# Designing a minibinder against HPr

A histidine that relays phosphoryl groups between proteins sits at the edge of the site studied here. The target is the phosphocarrier protein HPr from Sporomusaceae, and the binder has 83 residues. All structures, and all verdicts on binding, come from computation rather than measurement.

Target sequence: MIEQKITLTDAGGLHARPAALFVQLCKSFQCKVTVKLGEKQADAKSILSLMTLGAGNGAIITVCADGADEVQAMEKITSFFSENSH

Starting binder: SEERRRRALFFLLFARRVFERIERPGALSVEEIAEILEKAAELAPEDYRAIFRLIIEELRSLRVSSREFLRKFRRVIRIMARQ

The two are predicted to dock like this:
């Protein structure tokens, strides 16, 4: 299991289109992916679960990947949020 | 945009009413409901079509009970309305 803290720094948090793209990315991984915001957590492979976090711009989320491809998954997840920072 | 979010919320509220047919006697099947909502998703703003389709996919998978699905769906609508 590996964890990474990510700051949502652009005009979009994990809402609407970024959330849908993130879920689609996470569905491609074998590992379990969990997103935490404060006391809340969500399954990153479920749009309903993820959207309930309400993670807005400026939020610091913790992404957890646990499984066979966790390293590759985390690399792609980090890249996803880096590319959406523009 | 605020206009796109408001339009998407309108379609999600429509979807909620359709999803509530799952629990009624003589209700539409999950697949029948999903087909109705797929057509509605084509009318949603582009920014929200992917969300709509992912929600329908979860309905078809039914990894949780229909009651839990509806509870989460209602919570998502409530969150979007406050944004």
């Amino acid at each position: 299991m590996i964890e990474q803290k990510i700051t949502l720094t652009d005009a979009g948090g994990l809402h609407a289109r970024p959330a849908a793209l993130f879920v689609q990315l996470c569905k491609s991984f074998q590992c379990k992916v969990t997103v935490k915001l404060g006391e809340k957590q969500a399954d990153a492979k479920s749009i309903l679960s993820l959207m309930t976090l309400g993670a807005g711009n400026g939020a610091i989320i913790t992404v957890c990947a646990d499984g066979a491809d966790e390293v590759q998954a985390m690399e792609k997840i980090t890249s996803f949020f880096s590319e959406n920072s523009h | 945009s605020e206009e796109r979010r408001r339009r998407a919320l309108f379609f999600l509220l429509f979807a909620r009413r359709v999803f509530e047919r799952i629990e009624r006697p003589g209700a539409l099947s999950v697949e029948e409901i999903a087909e109705i909502l797929e057509k509605a998703a084509e009318l949603a703003p582009e920014d929200y079509r992917a969300i709509f389709r992912l929600i329908i996919e979860e309905l078809r998978s039914l990894r949780v009970s229909s009651r839990e699905f509806l509870r989460k769906f209602r919570r998502v609508i409530r969150i979007m309305a406050r944004q």

Each candidate mutates the running best, initially the starting binder, and is compared with it.

## 1. Ile55 to Gln

Q: True or false: Ile55 to Gln strengthens predicted binding.

A: False; it gets much weaker. Ile55, in binder helix 3, rests against target Ile47, and the variant has no reliable placement. A polar amide probably suits this greasy spot poorly.

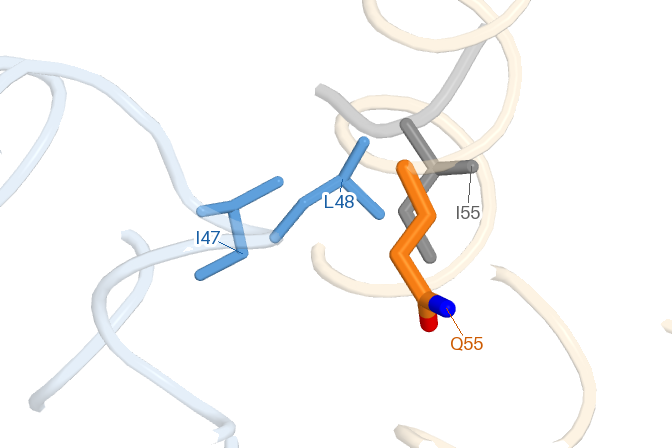
Ile55 to Gln near target Ile47 and Leu48, with the old side chain gray, the new one orange and target residues blue. These views use one predicted model apiece and draw its polar contacts as dashes; some don't hold up in repeat predictions, and the text doesn't count them.

## 2. Ile55 to His, Ile79 to Ser

Q: Is this variant predicted to bind more tightly than the running best?

A: No, less tightly. His55 reaches target Leu48 as well as Ile47, while Ser79 in helix 4 loses a faint contact with target Met51. Both mutations add polarity beside hydrophobic residues, so either could be responsible.

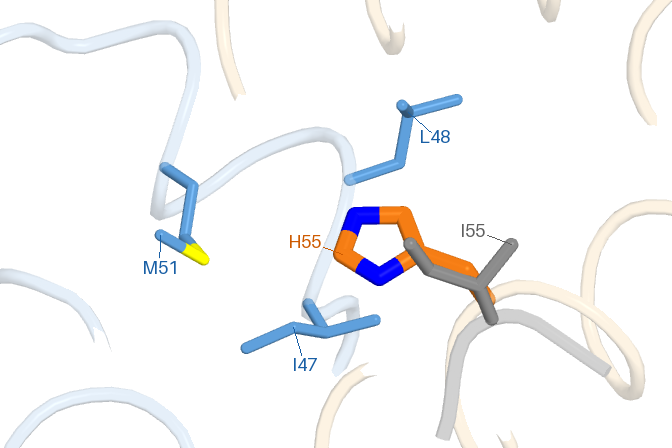
Ile55 to His, with target Ile47, Leu48 and Met51.

## 3. Tyr48 to Pro, Glu57 to Gln

Q: Good or bad for predicted binding: Tyr48 to Pro with Glu57 to Gln?

A: Bad. Proline gives up the tyrosine's contact with target Ala16 and may disturb helix 3. Position 57 makes no lasting contact either way, so the proline is the likelier cause.

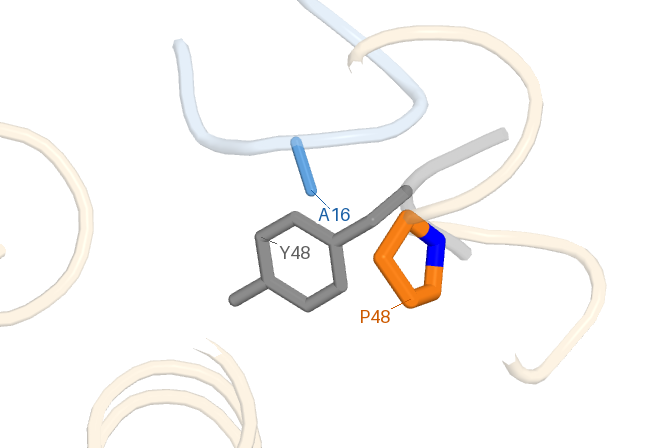
Tyr48 to Pro, with target Ala16.

## 4. Leu54 to Ile, Arg63 to Val

Q: Leu54 to Ile with Arg63 to Val: keep or toss?

A: Toss; predicted binding worsens greatly. Leu54 in helix 3 nestles among target Ala20, Val23, Gln24 and Ile47, whereas Arg63 lies in a loop without lasting contact. The variant cannot be placed reliably, perhaps because isoleucine branches closer to the backbone and fits differently.

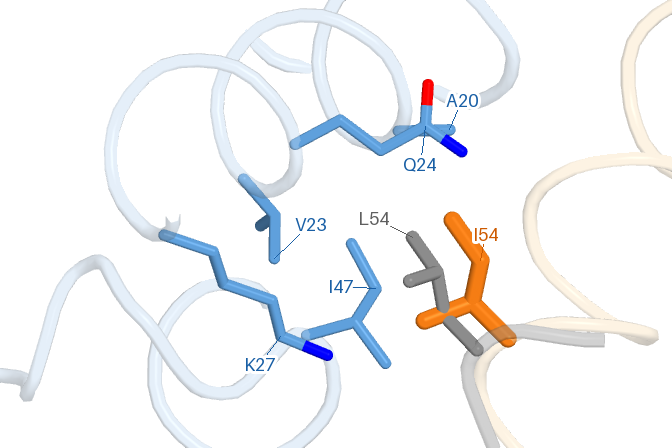
Leu54 to Ile, with target Ala20, Val23, Gln24, Lys27 and Ile47.

## 5. Glu58 to Val, Arg63 to Lys

Q: Can this pair be regarded as beneficial for engaging the target?

A: No, it is predicted to be very detrimental. Glu58 in helix 3 hydrogen-bonds to target Ser46 and the backbone of target Ile47. Valine's side chain can do neither, which may explain why no dependable binding arrangement emerges.

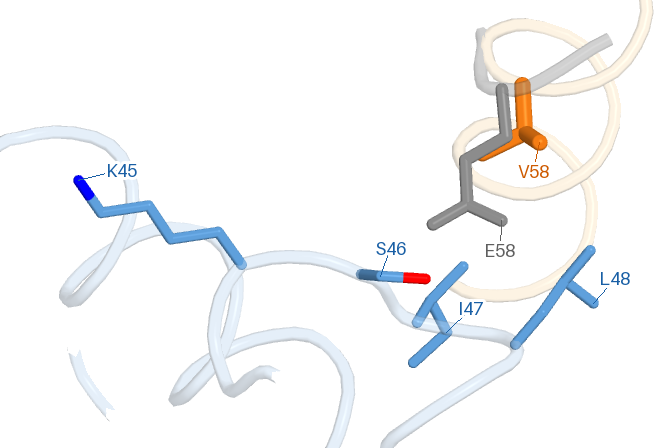
Glu58 to Val, with target Lys45, Ser46, Ile47 and Leu48.

## 6. Leu54 to Ile, Ile55 to Met

Q: Is this variant modelled as a stronger binder than the running best, or a weaker one?

A: A weaker one. Both original residues touch target Ile47, and the variant's placement is uncertain. Both candidates with Ile54 fare poorly, hinting that shape matters as well as hydrophobicity, though neither isolates it.

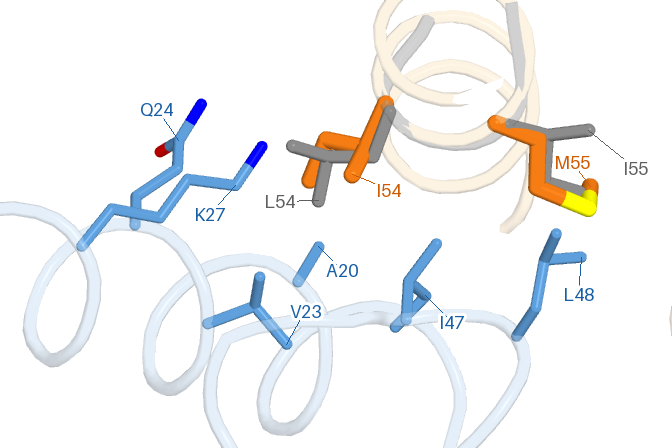
Leu54 to Ile and Ile55 to Met, with target Ala20, Val23, Gln24, Lys27, Ile47 and Leu48.

## 7. Asp47 to Pro, Arg63 to Lys

Q: True or false: these mutations strengthen predicted binding.

A: True, and both are carried forward. Asp47 only grazes target Ala16 and Arg17, while Pro47 sits against both. Proline is well suited to a helix's first turn and may steady helix 3. Lys63 makes no lasting contact, so its share is unclear.

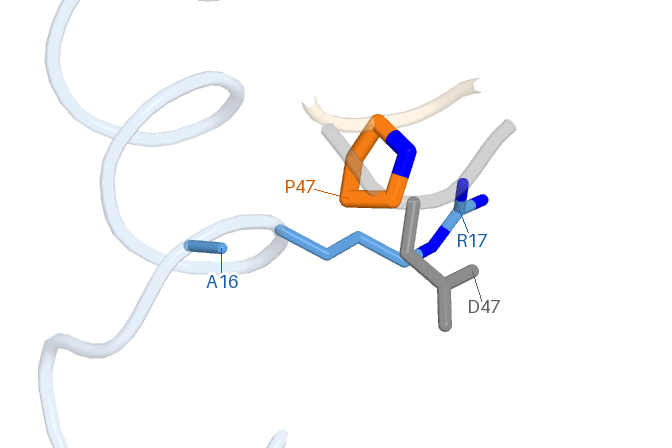
Asp47 to Pro, with target Ala16 and Arg17.

## 8. Ile51 to Trp, Ile55 to Leu

Q: Is this variant expected to bind more tightly than the running best?

A: Yes, and it becomes the running best. In helix 3, Ile51 touches target Ala16 and Met51; tryptophan also reaches target Ala20 and Ile47. Its broad ring plausibly fills space left by the small alanines. Leu55 preserves a contact with target Leu48 and may also contribute.

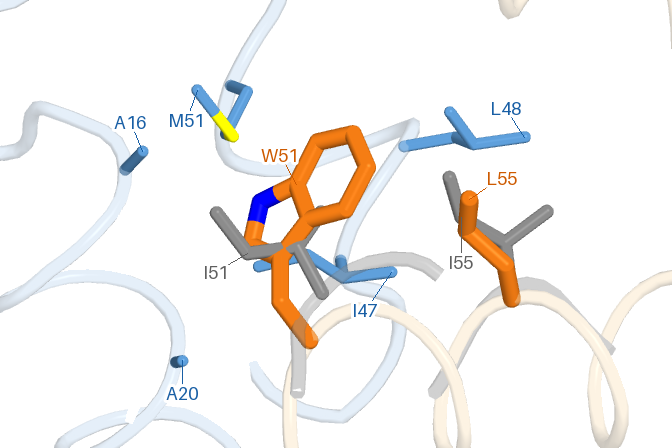
Ile51 to Trp and Ile55 to Leu, with target Ala16, Ala20, Ile47, Leu48 and Met51.

## 9. Lys72 to Ala, Val76 to Ile

Q: Good or bad for predicted binding: these two helix 4 mutations?

A: Very bad. Ala72 loses the lysine's contact with target Leu48, and Ile76 keeps Leu48 but loses target Met51. Binder Phe69 also leaves Leu48, suggesting that helix 4 covers this hydrophobic patch less well.

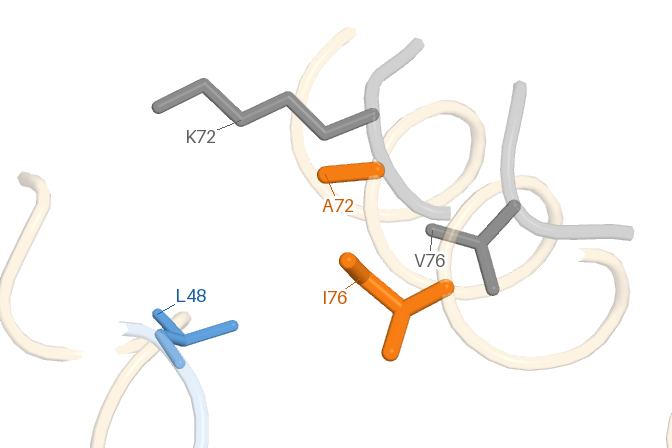
Val76 to Ile and Lys72 to Ala near target Leu48, with the old binder laid onto the new pose.

## 10. Leu54 to Gln, Arg75 to Gln

Q: Leu54 to Gln with Arg75 to Gln: keep or toss?

A: Toss; predicted binding falls sharply. Leu54 touches target Ala20, Val23, Lys27 and Ile47, but glutamine retains only Ile47. Position 75 in helix 4 meets target Thr52 either way, pointing to the lost leucine as the likelier cause.

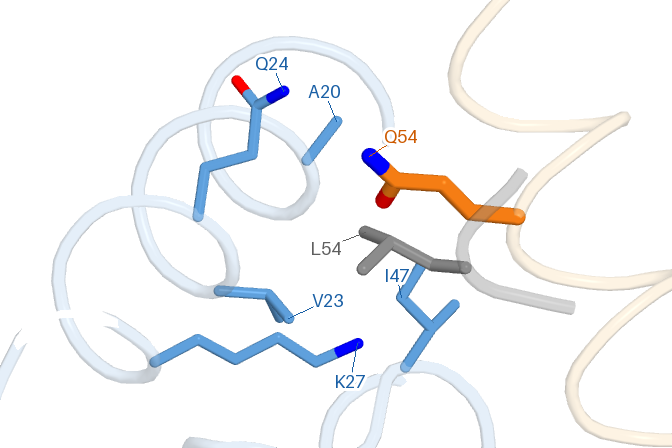
Leu54 to Gln, with target Ala20, Val23, Gln24, Lys27 and Ile47.

## 11. Glu58 to Ala, Gln83 to Arg

Q: Can these mutations be regarded as beneficial for engaging the target?

A: No, they are predicted to be strongly detrimental. Alanine cannot make Glu58's hydrogen bonds to target Ser46 and the backbone of Ile47 and Leu48, and the variant has no trustworthy placement. Terminal Gln83 only brushes target His15 and Gly54. As in candidate 5, losing the glutamate probably removes an anchor.

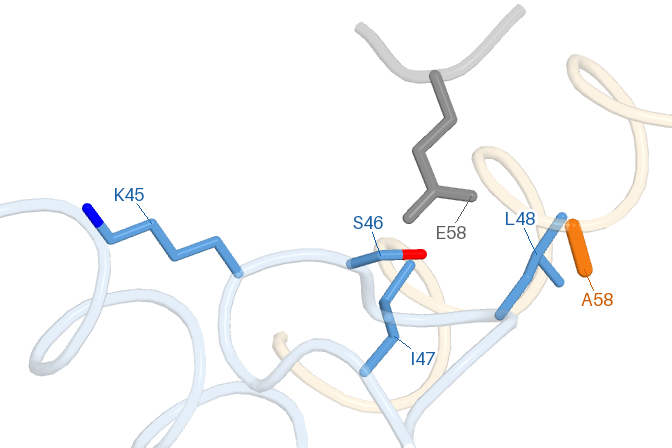
Glu58 to Ala near target Lys45, Ser46, Ile47 and Leu48, with the variant laid onto the earlier design's pose.

## 12. Arg4 to Glu, Trp51 to Val

Q: Is this variant modelled as a stronger binder than the running best, or a weaker one?

A: A weaker one. Valine keeps target Ala16 but loses Ala20, Ile47 and Met51, probably leaving a gap. In helix 1, Glu4 removes a positive charge near target Arg17 but forms no salt bridge and loses contact with target Ala11.

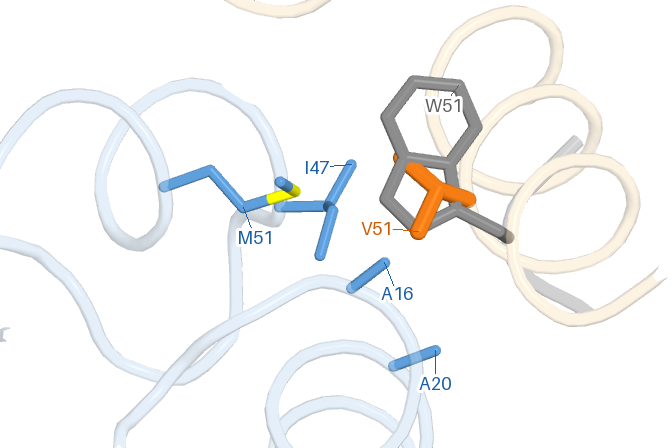
Trp51 to Val, with target Ala16, Ala20, Ile47 and Met51.

## 13. Phe73 to Leu

Q: True or false: Phe73 to Leu strengthens predicted binding.

A: False; it gets weaker. This helix 4 position actually gains firmer contact with target Leu48, so its own contacts do not explain the result. Binder Trp51 loses target Met51, suggesting that the phenylalanine may support neighbouring side chains.

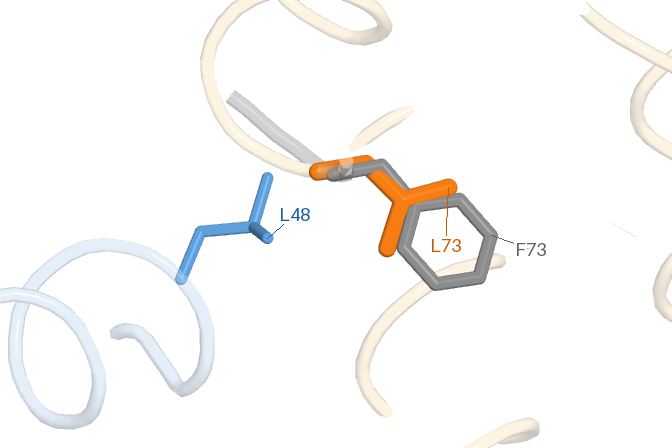
Phe73 to Leu, with target Leu48.

## 14. Phe11 to Ile

Q: Is this variant predicted to bind more tightly than the running best?

A: No, far less tightly. Phe11 reaches from helix 1 to target Ala16, and the shorter isoleucine does not. Distant contacts vanish too, including binder Glu57's salt bridge with target Lys27, so the ring may help position the whole binder.

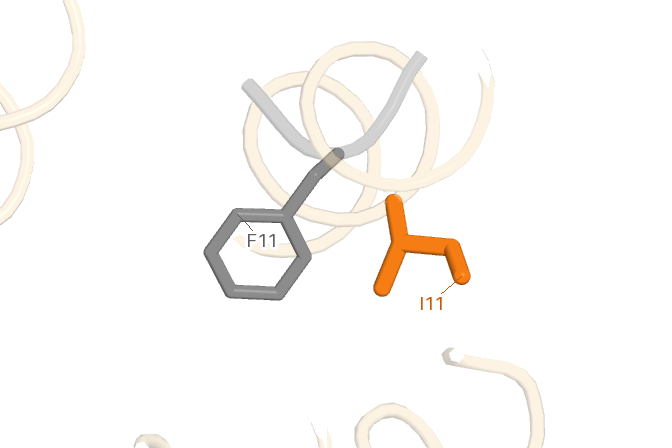
Phe11 to Ile, with the old binder laid onto the new pose and no target residue close enough to draw.

## 15. Trp51 to Ile, Leu55 to Asn

Q: Good or bad for predicted binding: Trp51 to Ile with Leu55 to Asn?

A: Very bad. Ile51 loses target Ala20 and Ile47, while Asn55 trades target Leu48 for Ile47. Less bulk at one position and more polarity at the other probably both hurt, echoing candidates 12 and 1.

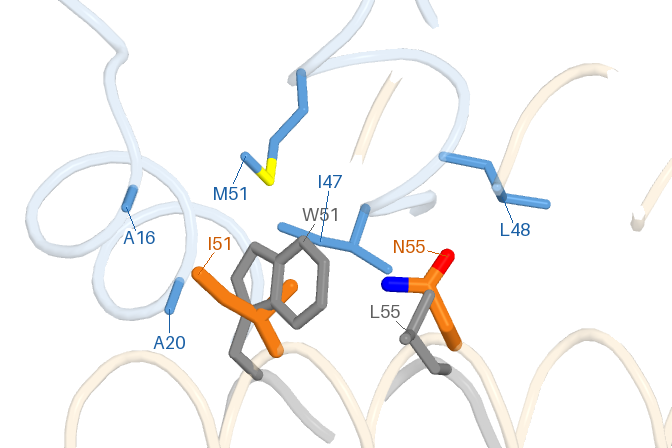
Trp51 to Ile and Leu55 to Asn, with target Ala16, Ala20, Ile47, Leu48 and Met51.

## 16. Arg7 to Glu

Q: Arg7 to Glu: keep or toss?

A: Keep; predicted binding improves, giving a new running best. Arg7 in helix 1 holds a positive charge close to target Arg17, whereas glutamate forms a salt bridge with it. Turning repulsion into attraction is the likely reason.

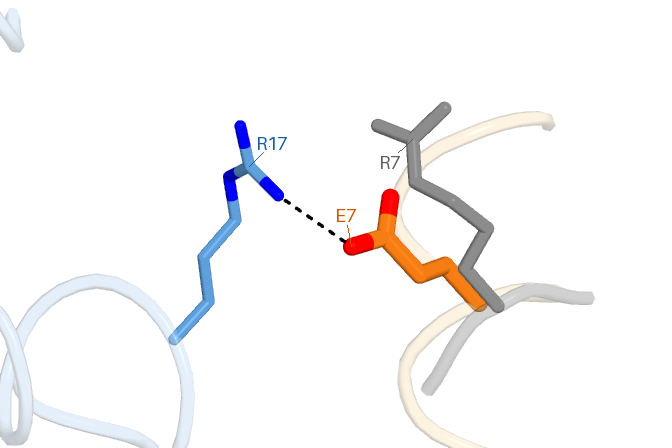
Arg7 to Glu, with target Arg17.

## What this target wants

The best design overall is candidate 16, carrying Arg7 to Glu, Asp47 to Pro, Ile51 to Trp, Ile55 to Leu and Arg63 to Lys. Its interface is modelled with confidence, and its predicted binding is far better than the starting binder's.

Final binder: SEERRREALFFLLFARRVFERIERPGALSVEEIAEILEKAAELAPEPYRAWFRLLIEELRSLKVSSREFLRKFRRVIRIMARQ

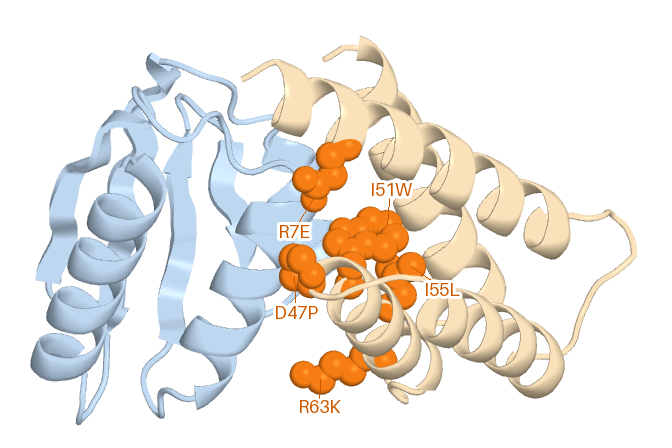
The final complex, with the target pale blue, the binder pale orange and side chains that differ from the start as orange spheres.

The predictions favor a hydrophobic centre on binder helix 3: a large aromatic at 51 across target Ala16, Ala20, Ile47 and Met51, leucine at 54 against target Val23 and Ile47, and a nonpolar residue at 55. Binder Phe11 and Tyr48 cover target Ala16, with Pro47 beside target Arg17. From helix 4, Phe69, Lys72, Val76 and Met80 cover target Leu48 and Met51.

Around that centre, they favor glutamates: at 58 for hydrogen bonds to target Ser46 and the adjoining backbone, and at 7 opposite target Arg17, with Glu57 also pairing with target Lys27. They argue against smaller side chains at binder positions 11, 51 and 73, polar ones at 54 and 55, isoleucine at 54, losing Glu58 and a positive charge at 7, though several of these lessons rest on paired mutations.